Researcher: The target is the uncharacterized Escherichia coli protein YiiQ: QTPDTATTAPYLLAGAPTFDLSISQFREDFNSQNPSLPLNEFRAIDSSPDKANLTRAASKINENLYASTALERGTLKIKSIQMTWLPIQGPEQKAAKAKAQEYMAAVIRTLTPLMTKTQSQKKLQSLLTAGKNKRYYTETEGALRYVVADNGEKGLTFAVEPIKLALSESLEGLNK

The starting minibinder is: MSREEIRRKFRELREEFLEKFDELLKIIETFMPYGEGVDEIYEVQPAFLKFFFADEPKLSDEDDATDAESLKEAIELAQELKEKLEEAA

Here is the predicted structure of the unmutated complex.
Amino acid sequence: QTPDTATTAPYLLAGAPTFDLSISQFREDFNSQNPSLPLNEFRAIDSSPDKANLTRAASKINENLYASTALERGTLKIKSIQMTWLPIQGPEQKAAKAKAQEYMAAVIRTLTPLMTKTQSQKKLQSLLTAGKNKRYYTETEGALRYVVADNGEKGLTFAVEPIKLALSESLEGLNK
Amino acid sequence: MSREEIRRKFRELREEFLEKFDELLKIIETFMPYGEGVDEIYEVQPAFLKFFFADEPKLSDEDDATDAESLKEAIELAQELKEKLEEAA
């Protein structure tokens, strides 16, 4: 394992890649494909203006689940789309966790429309298993990086982020 | 401590925490070449999201006190990380 580079938050880097998809279009696609899993409009969550390369926005899904994003400043194209789960205790835990995982899988298939619901759920379970008890686990597949950050009772974040493939970068260079 | 005093303290701590988390992200962004901060972002971010969307604490004295202690711990962790990253720069 390559330390430090594997533990960076790539979406914070200047020039970090984006999906060719704004947060507004993502929400529209998500809600259209998953009418039983609504996402509310995202609110800006930066406390003050700054000169950073990105802006952040989030949406409350329920008391134990939040969506959040890192967005390219100006375009609002997505650098990272994240779901953060806060575990609860008691008899409602099983249902709340299942709902959170439905949302996480829906993020995968919204960004990978060829995946079926079943395929996205299986992929999510594989990722959660591989990332269990790891503060920062990543896995690359195709043009996507998946992130699982498991902080136990403090919460779990699942994220999907674009990567630039070597061929894609070469084609971009030719267009410049 | 009355419920009103607990709510007032909660709001003060919440605003302090929101500012500290934003500072933490800016520091991490500034010092990204050193490859640190990702664990801390994800350790603190759940609390940030919960309290960003929280208008009021829960209305039991035990729950309110627990929320205030959680905010203090998050503030301390964010401050410790900020100092660690500034020293590494």

All structures and outcomes here are computed predictions, unconfirmed by experiment.

The first step makes F31H in a binder loop, with I41L and A47F in helix 2. Only Ile41 reaches the target, grazing its Ala9, Tyr11 and Leu12. Is this an improvement?

Modeller: No, predicted binding falls sharply. The binder shifts: His31 grazes target Ala6 and Thr7, Leu41 and Phe47 make no lasting contact, and binder Met32 leaves target Leu12 and Leu13. Lost hydrophobic packing may contribute.

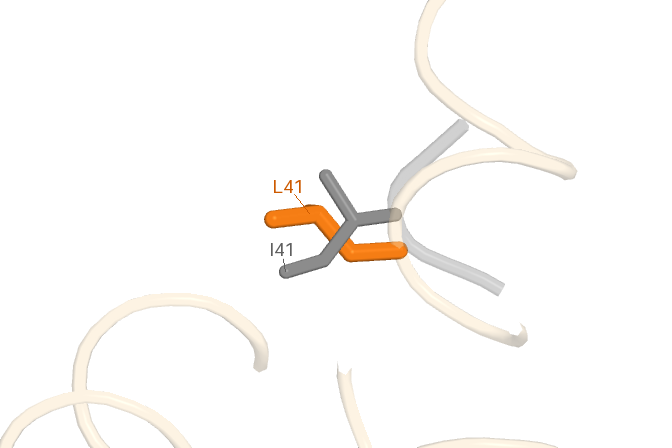
I41L, with the old binder overlaid on the new pose: old side chain gray, new orange, and target residues, otherwise blue, too distant to draw. Dashes in these pictures mark polar contacts in a single prediction; the text counts only contacts that most of the models share.

Researcher: Binder Gly35 grazes target Thr7 and Thr8, and Glu43 pairs with target Arg135 and Lys154. Tyr42, in helix 2, lies against target Tyr136, Val147, Ala149 and Thr157 and hydrogen-bonds to Gln82. How do G35A, Y42L and E43Q look?

Modeller: Poor; modelled binding deteriorates greatly. In a shifted pose, Leu42 meets target Leu12 and Gln43 hydrogen-bonds to target Tyr11. Losing aromatic packing and salt bridges together probably loosens helix 2.

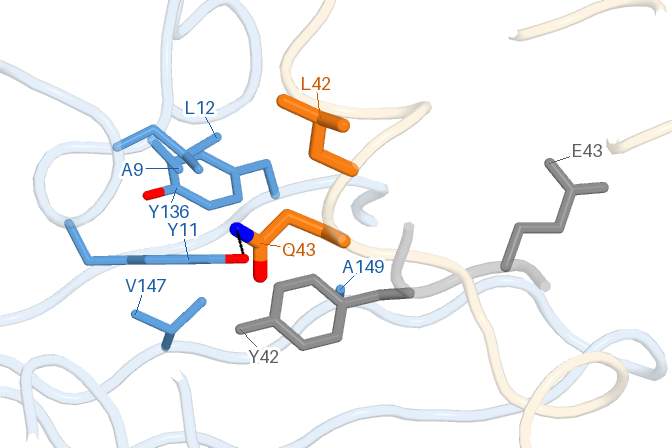
Y42L and E43Q, overlaid on the new pose, with target Tyr11, Leu12 and Tyr136.

Researcher: Do M32P, Y42Q and F53L destabilize the association? Besides Tyr42, they replace Met32, which rests on the target's N-terminal stretch, and Phe53, which covers its Arg43, Ala58 to Lys60, and Tyr66.

Modeller: Yes, it is predicted to be far less stable. No reliable pose emerges, so contacts cannot explain why.

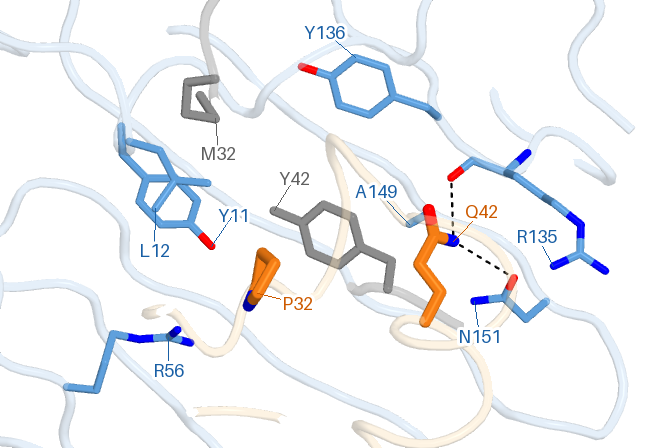
Y42Q and M32P with target Leu12, Tyr136 and Ala149.

Researcher: Binder Asp39 pairs with target Arg135, and Phe52 lies on target Arg43 and Ile45. Will the target be bound less tightly after D39P, Y42R and F52Y?

Modeller: Yes, far less tightly in the prediction. The binder's placement is too uncertain to blame any one substitution.

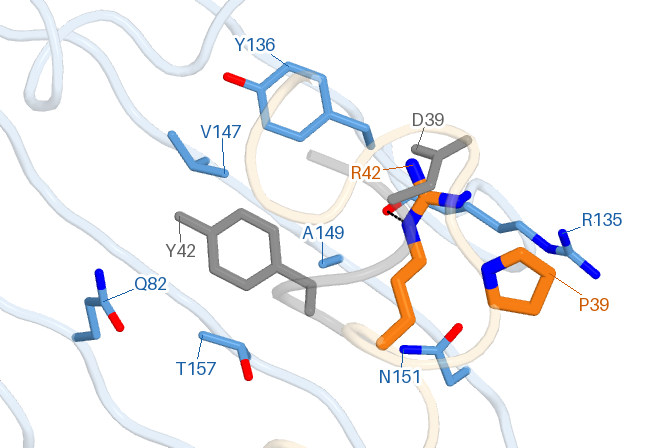
Y42R and D39P with target Arg135, Tyr136 and Val147.

Researcher: Binder Met1 has no lasting contact, while Gln45 hydrogen-bonds to target Gln82. Is binding diminished by M1R, I41A and Q45Y?

Modeller: Yes, computed binding is greatly diminished. Tyrosine might be too bulky for glutamine's polar site, but there is no dependable pose to support that.

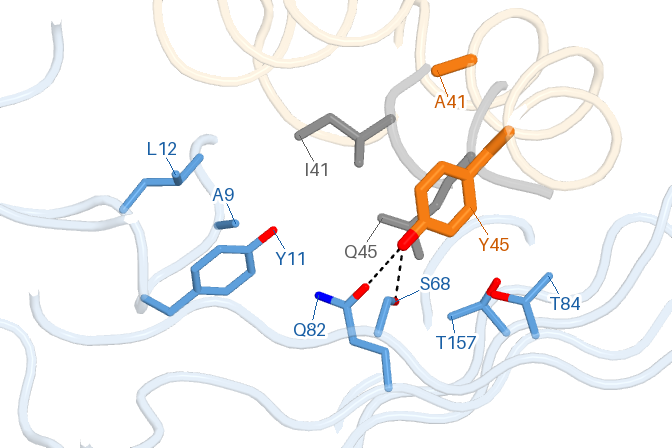
Q45Y and I41A with target Tyr11, Gln82 and Thr84.

Researcher: Are L18R, D39Y and K50L an improvement? Binder Leu18 in helix 1 is unengaged, Asp39 has its salt bridge, and Lys50 leans on target Leu86.

Modeller: No, a predicted step backward. Arg18 hydrogen-bonds to the target backbone from Ala44 to Asp46, and Tyr39 meets target Asp4, Arg135 and Tyr136. These gains apparently fail to offset the lost salt bridge and Leu50's looser contact.

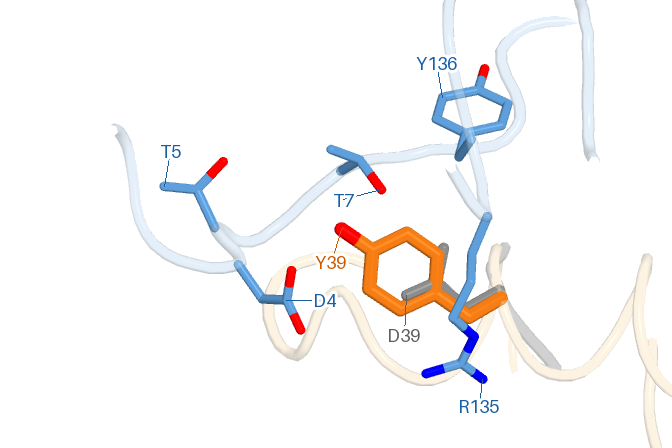
D39Y with target Asp4, Arg135 and Tyr136.

Researcher: Binder Lys26 pairs with target Asp50, and Phe48 rests on target Ile45. How do K26S, Y42T and F48V look?

Modeller: Poor; expected binding drops steeply, and the pose is unresolved. Shortening three contacting side chains may simply remove too much interface.

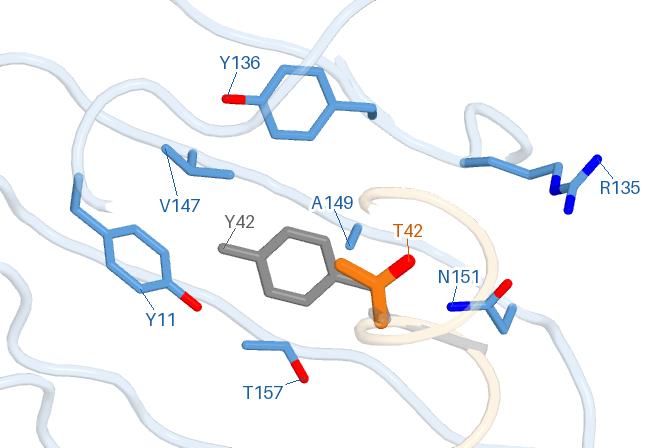
Y42T with target Tyr136, Val147 and Ala149.

Researcher: In helix 1, Phe21 grazes target Arg56, while Asp22 bonds to target Arg56 and Ser47 but sits near the like-charged Asp46. Do F21W, D22T and Y42M make the association less stable?

Modeller: Yes, less stable as modelled. Trp21 hydrogen-bonds to the backbone of target Ile45, but Thr22 loses the salt bridge and Met42 keeps only target Ala149 and Thr157. Those losses likely dominate.

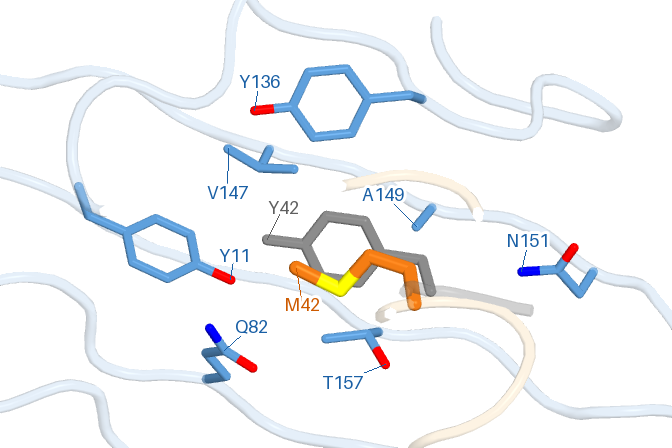
Y42M with target Tyr136, Ala149 and Thr157.

Researcher: D22Y, D39P and E40M remove both salt-bridging aspartates and a glutamate that skims target Arg135. Will the target be held less tightly?

Modeller: No, more tightly by prediction, and this variant replaces the start as the parent. Tyr22 lies against target Asp46 and Ser47 and hydrogen-bonds to the Ile45 backbone, while Pro39 stays against target Arg135. Trading charge repulsion for ring packing plausibly helps, though no substitution is isolated.

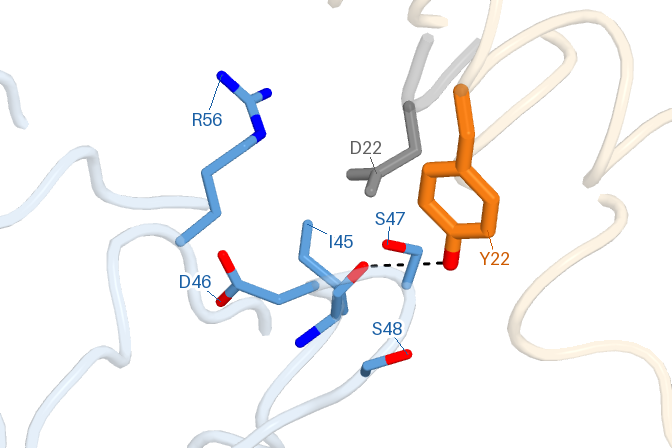
D22Y with target Ile45, Asp46 and Ser47.

Researcher: Loop residue Tyr34 touches target Thr8 and Leu13, Ile41 now meets target Leu12, and Asp63 in helix 3 is unengaged. Is binding diminished by Y34E, I41L and D63Q?

Modeller: No, predicted binding is enhanced, and all three carry forward. Glu34 keeps target Leu13, Leu41 keeps target Leu12, and binder Pro33 joins it there. The loop may settle better, but these small changes explain little.

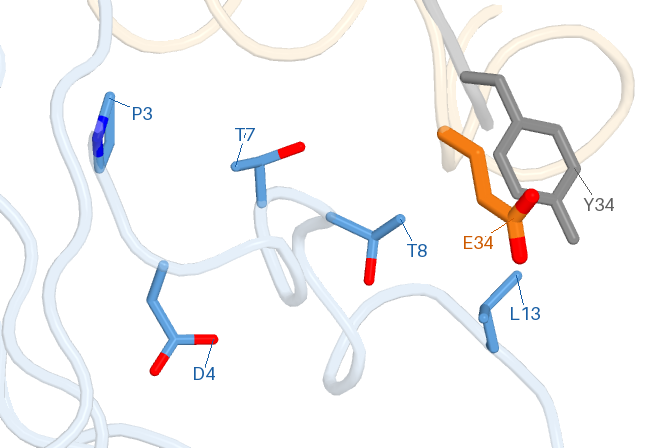
Y34E with target Thr8 and Leu13.

Researcher: Y42Q, F52Y and F53L alter the helix 2 rings lying on target Tyr136, Ile45 and Tyr66, respectively. Do they improve on the parent?

Modeller: No, they are a large predicted setback. Gln42 hydrogen-bonds to target Thr157 but abandons Tyr136 and Val147. Tyr52 and Leu53 largely hold their sites, so lost packing at 42 is a plausible, unproven cause.

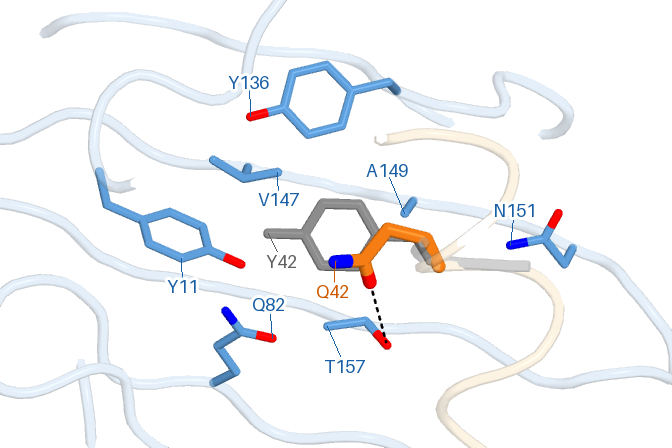
Y42Q with target Tyr136, Val147 and Thr157.

Researcher: How do Y42P, Q45N and L59K look? Binder Tyr42 and Gln45 still hold the target's Val147 patch and Gln82, and loop residue Leu59 is unengaged.

Modeller: Poor; computed binding deteriorates badly. Pro42 still reaches that patch, but the pose shifts and the shorter Asn45 loses its hydrogen bond. Proline, lacking a backbone amide hydrogen, may distort the helix here.

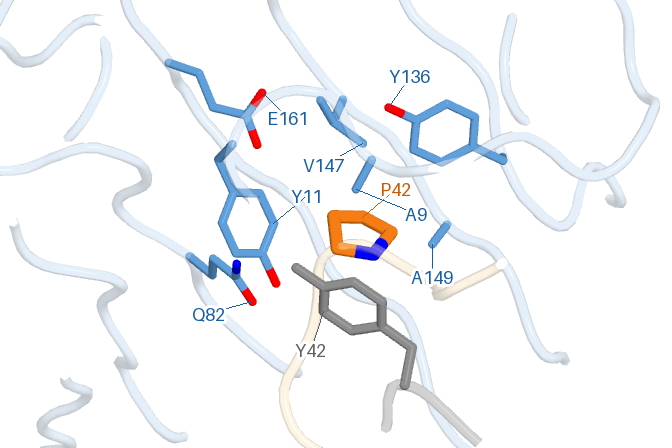
Y42P, overlaid on the new pose, with target Tyr11, Gln82 and Tyr136.

Researcher: In this parent, Met32, Ala47 and Asp64 have no lasting target contact. Do M32P, A47F and D64V destabilize the association?

Modeller: No, the modelled association becomes more stable, making this the parent. Pro32 nestles against target Leu12 and Leu13, Phe47 lies along target Lys154, and Val64 stays clear. Added nonpolar contact probably helps. M32P and A47F each appear in an earlier losing variant, so context seems to matter.

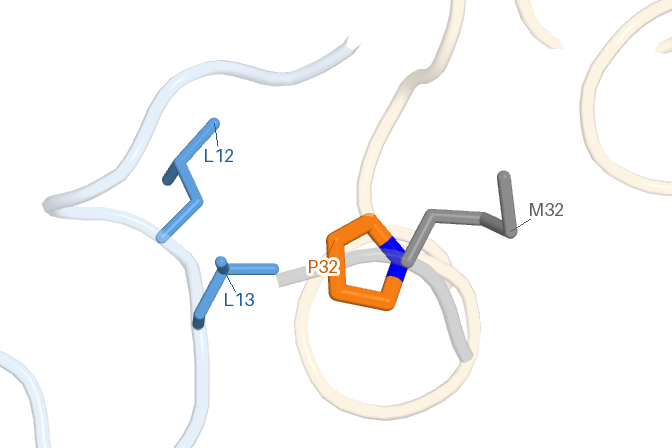
M32P, overlaid on the new pose, with target Leu12 and Leu13.

Researcher: Binder Glu29 pairs with target Arg73, Gly35 bonds backbone to backbone with target Thr7, and Leu41 skims target Tyr11 and Leu12. Will binding be looser after E29D, G35I and L41V?

Modeller: Yes, it is expected to be looser. Asp29 switches to target Tyr11, Leu12 and Arg56, while Ile35 and Val41 disengage. Branched isoleucine may disfavor the loop shape that allows glycine's backbone bond.

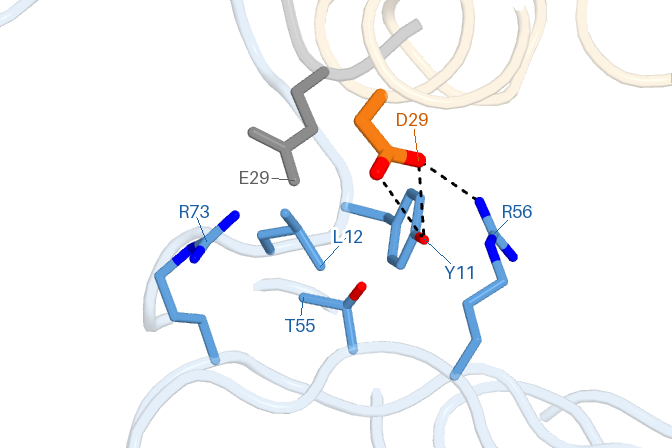
E29D with target Tyr11, Arg56 and Arg73.

Researcher: Is binding diminished by E29Y, Y42L and L49Y? Alongside Glu29 and Tyr42, this replaces Leu49, which sits on target Tyr66 and Thr84.

Modeller: No, predicted binding is about the same, and the parent stays. Leu42 keeps only target Tyr136 and Ala149. Tyr29 hydrogen-bonds to target Thr55, and Tyr49 packs more widely and bonds to target Ser68, possibly compensating.

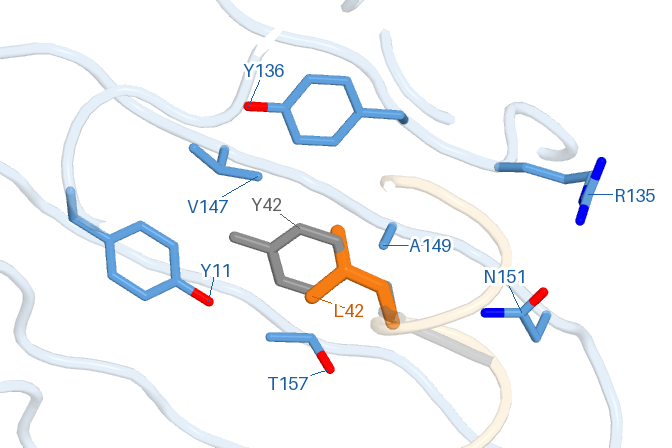
Y42L with target Tyr136, Val147 and Ala149.

Researcher: Binder Glu34 now brushes target Thr7 and Thr8, while Phe48 and Phe52 share target Ile45. Are E34S, F48W and F52E an improvement?

Modeller: No, they are computed to be on par, and are not kept. Ser34 remains peripheral, Trp48 extends to target Arg56 and Ser68, and Glu52 pairs with target Arg43 while still touching Ile45. Charge pairing may stand in for the lost ring.

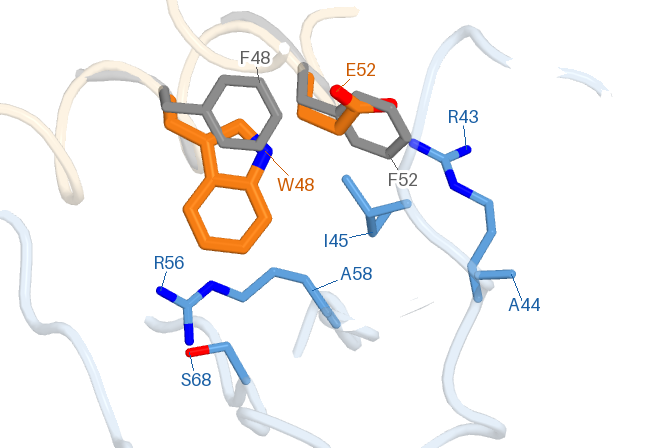
F52E and F48W with target Arg43, Ile45 and Arg56.

Researcher: How do Y22S, L25A and Y42R look? They replace the tyrosines on target Asp46 and Tyr136, and a leucine resting on target Arg56.

Modeller: Unremarkable, with modelled binding about unchanged, so the parent stands. Ser22 hydrogen-bonds to target Ser47, and Ala25 hardly reaches Arg56. Arg42 lies on target Tyr136 and Ala149, bonds to Gln82 and pairs with Glu161. Its long, polar-tipped chain may mimic tyrosine here, although the earlier Y42R combination fares badly.

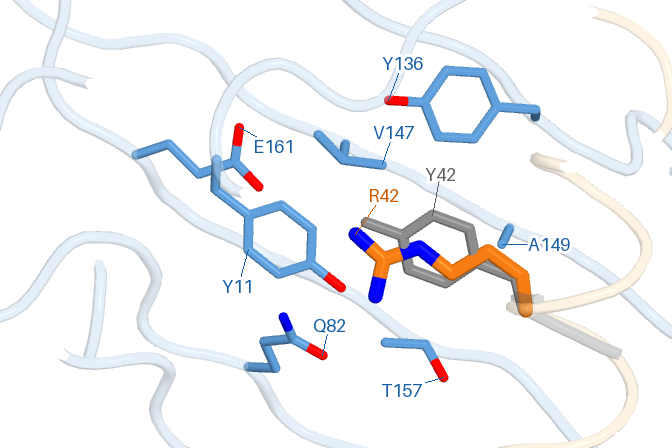
Y42R with target Gln82, Tyr136 and Glu161.

Researcher: Binder Gln45 bonds to target Gln82, Phe53 covers the target's Ala58 patch, and Glu73 in helix 3 pairs with target Lys154. Is binding diminished by Q45N, F53S and E73Q?

Modeller: Yes, severely, according to the prediction. Asn45 keeps the hydrogen bond, but Ser53 retains only target Lys60 and Tyr66, and Gln73 disengages. Lost nonpolar coverage and charge pairing are the likely costs.

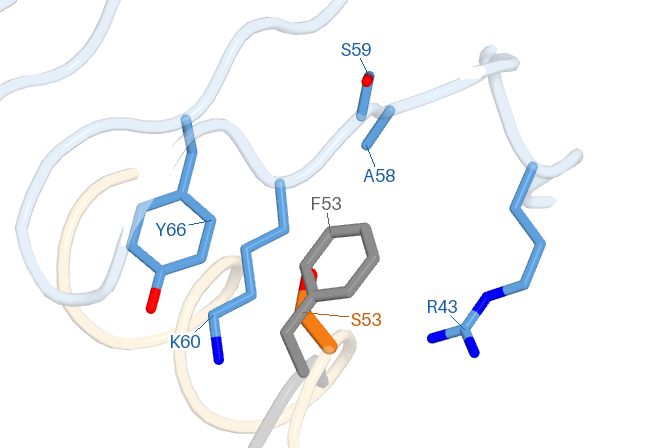
F53S with target Arg43, Ala58, Lys60 and Tyr66.

Researcher: Which design is best overall?

Modeller: The one combining D22Y, M32P, Y34E, D39P, E40M, I41L, A47F, D63Q and D64V, predicted to bind far better than the start: MSREEIRRKFRELREEFLEKFYELLKIIETFPPEGEGVPMLYEVQPFFLKFFFADEPKLSDEQVATDAESLKEAIELAQELKEKLEEAA

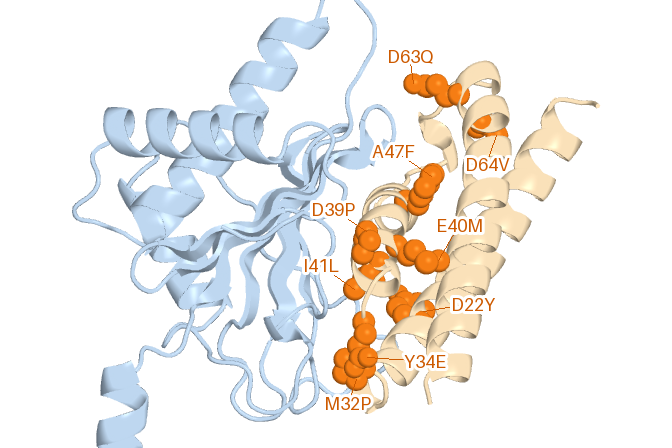
The final complex, with the target pale blue, the binder pale orange and side chains differing from the start as orange spheres.

Researcher: What does this target want from a binder?

Modeller: The predictions favor a largely nonpolar helix 2 face across the target's strands. Binder Tyr42 covers target Tyr136, Val147 and Ala149, Phe53 covers target Ala58 and Tyr66, and Gln45 bonds to target Gln82. Bulky side chains suit binder positions 47 to 49, while 52 can accept glutamate beside target Arg43.

Around that core, they favor tyrosine at binder position 22 beside target Asp46, proline at 32 against the target's leucines, glycine at 35, and glutamates at 29, 36, 43 and 73 facing target Arg73, Arg135 and Lys154.

They disfavor variants that shrink binder Phe53, replace Gln45, or put glutamine, threonine, methionine or proline at 42. Leucine and arginine there break even only in a stronger parent with other changes. Since substitutions always come in groups, each preference remains an inference.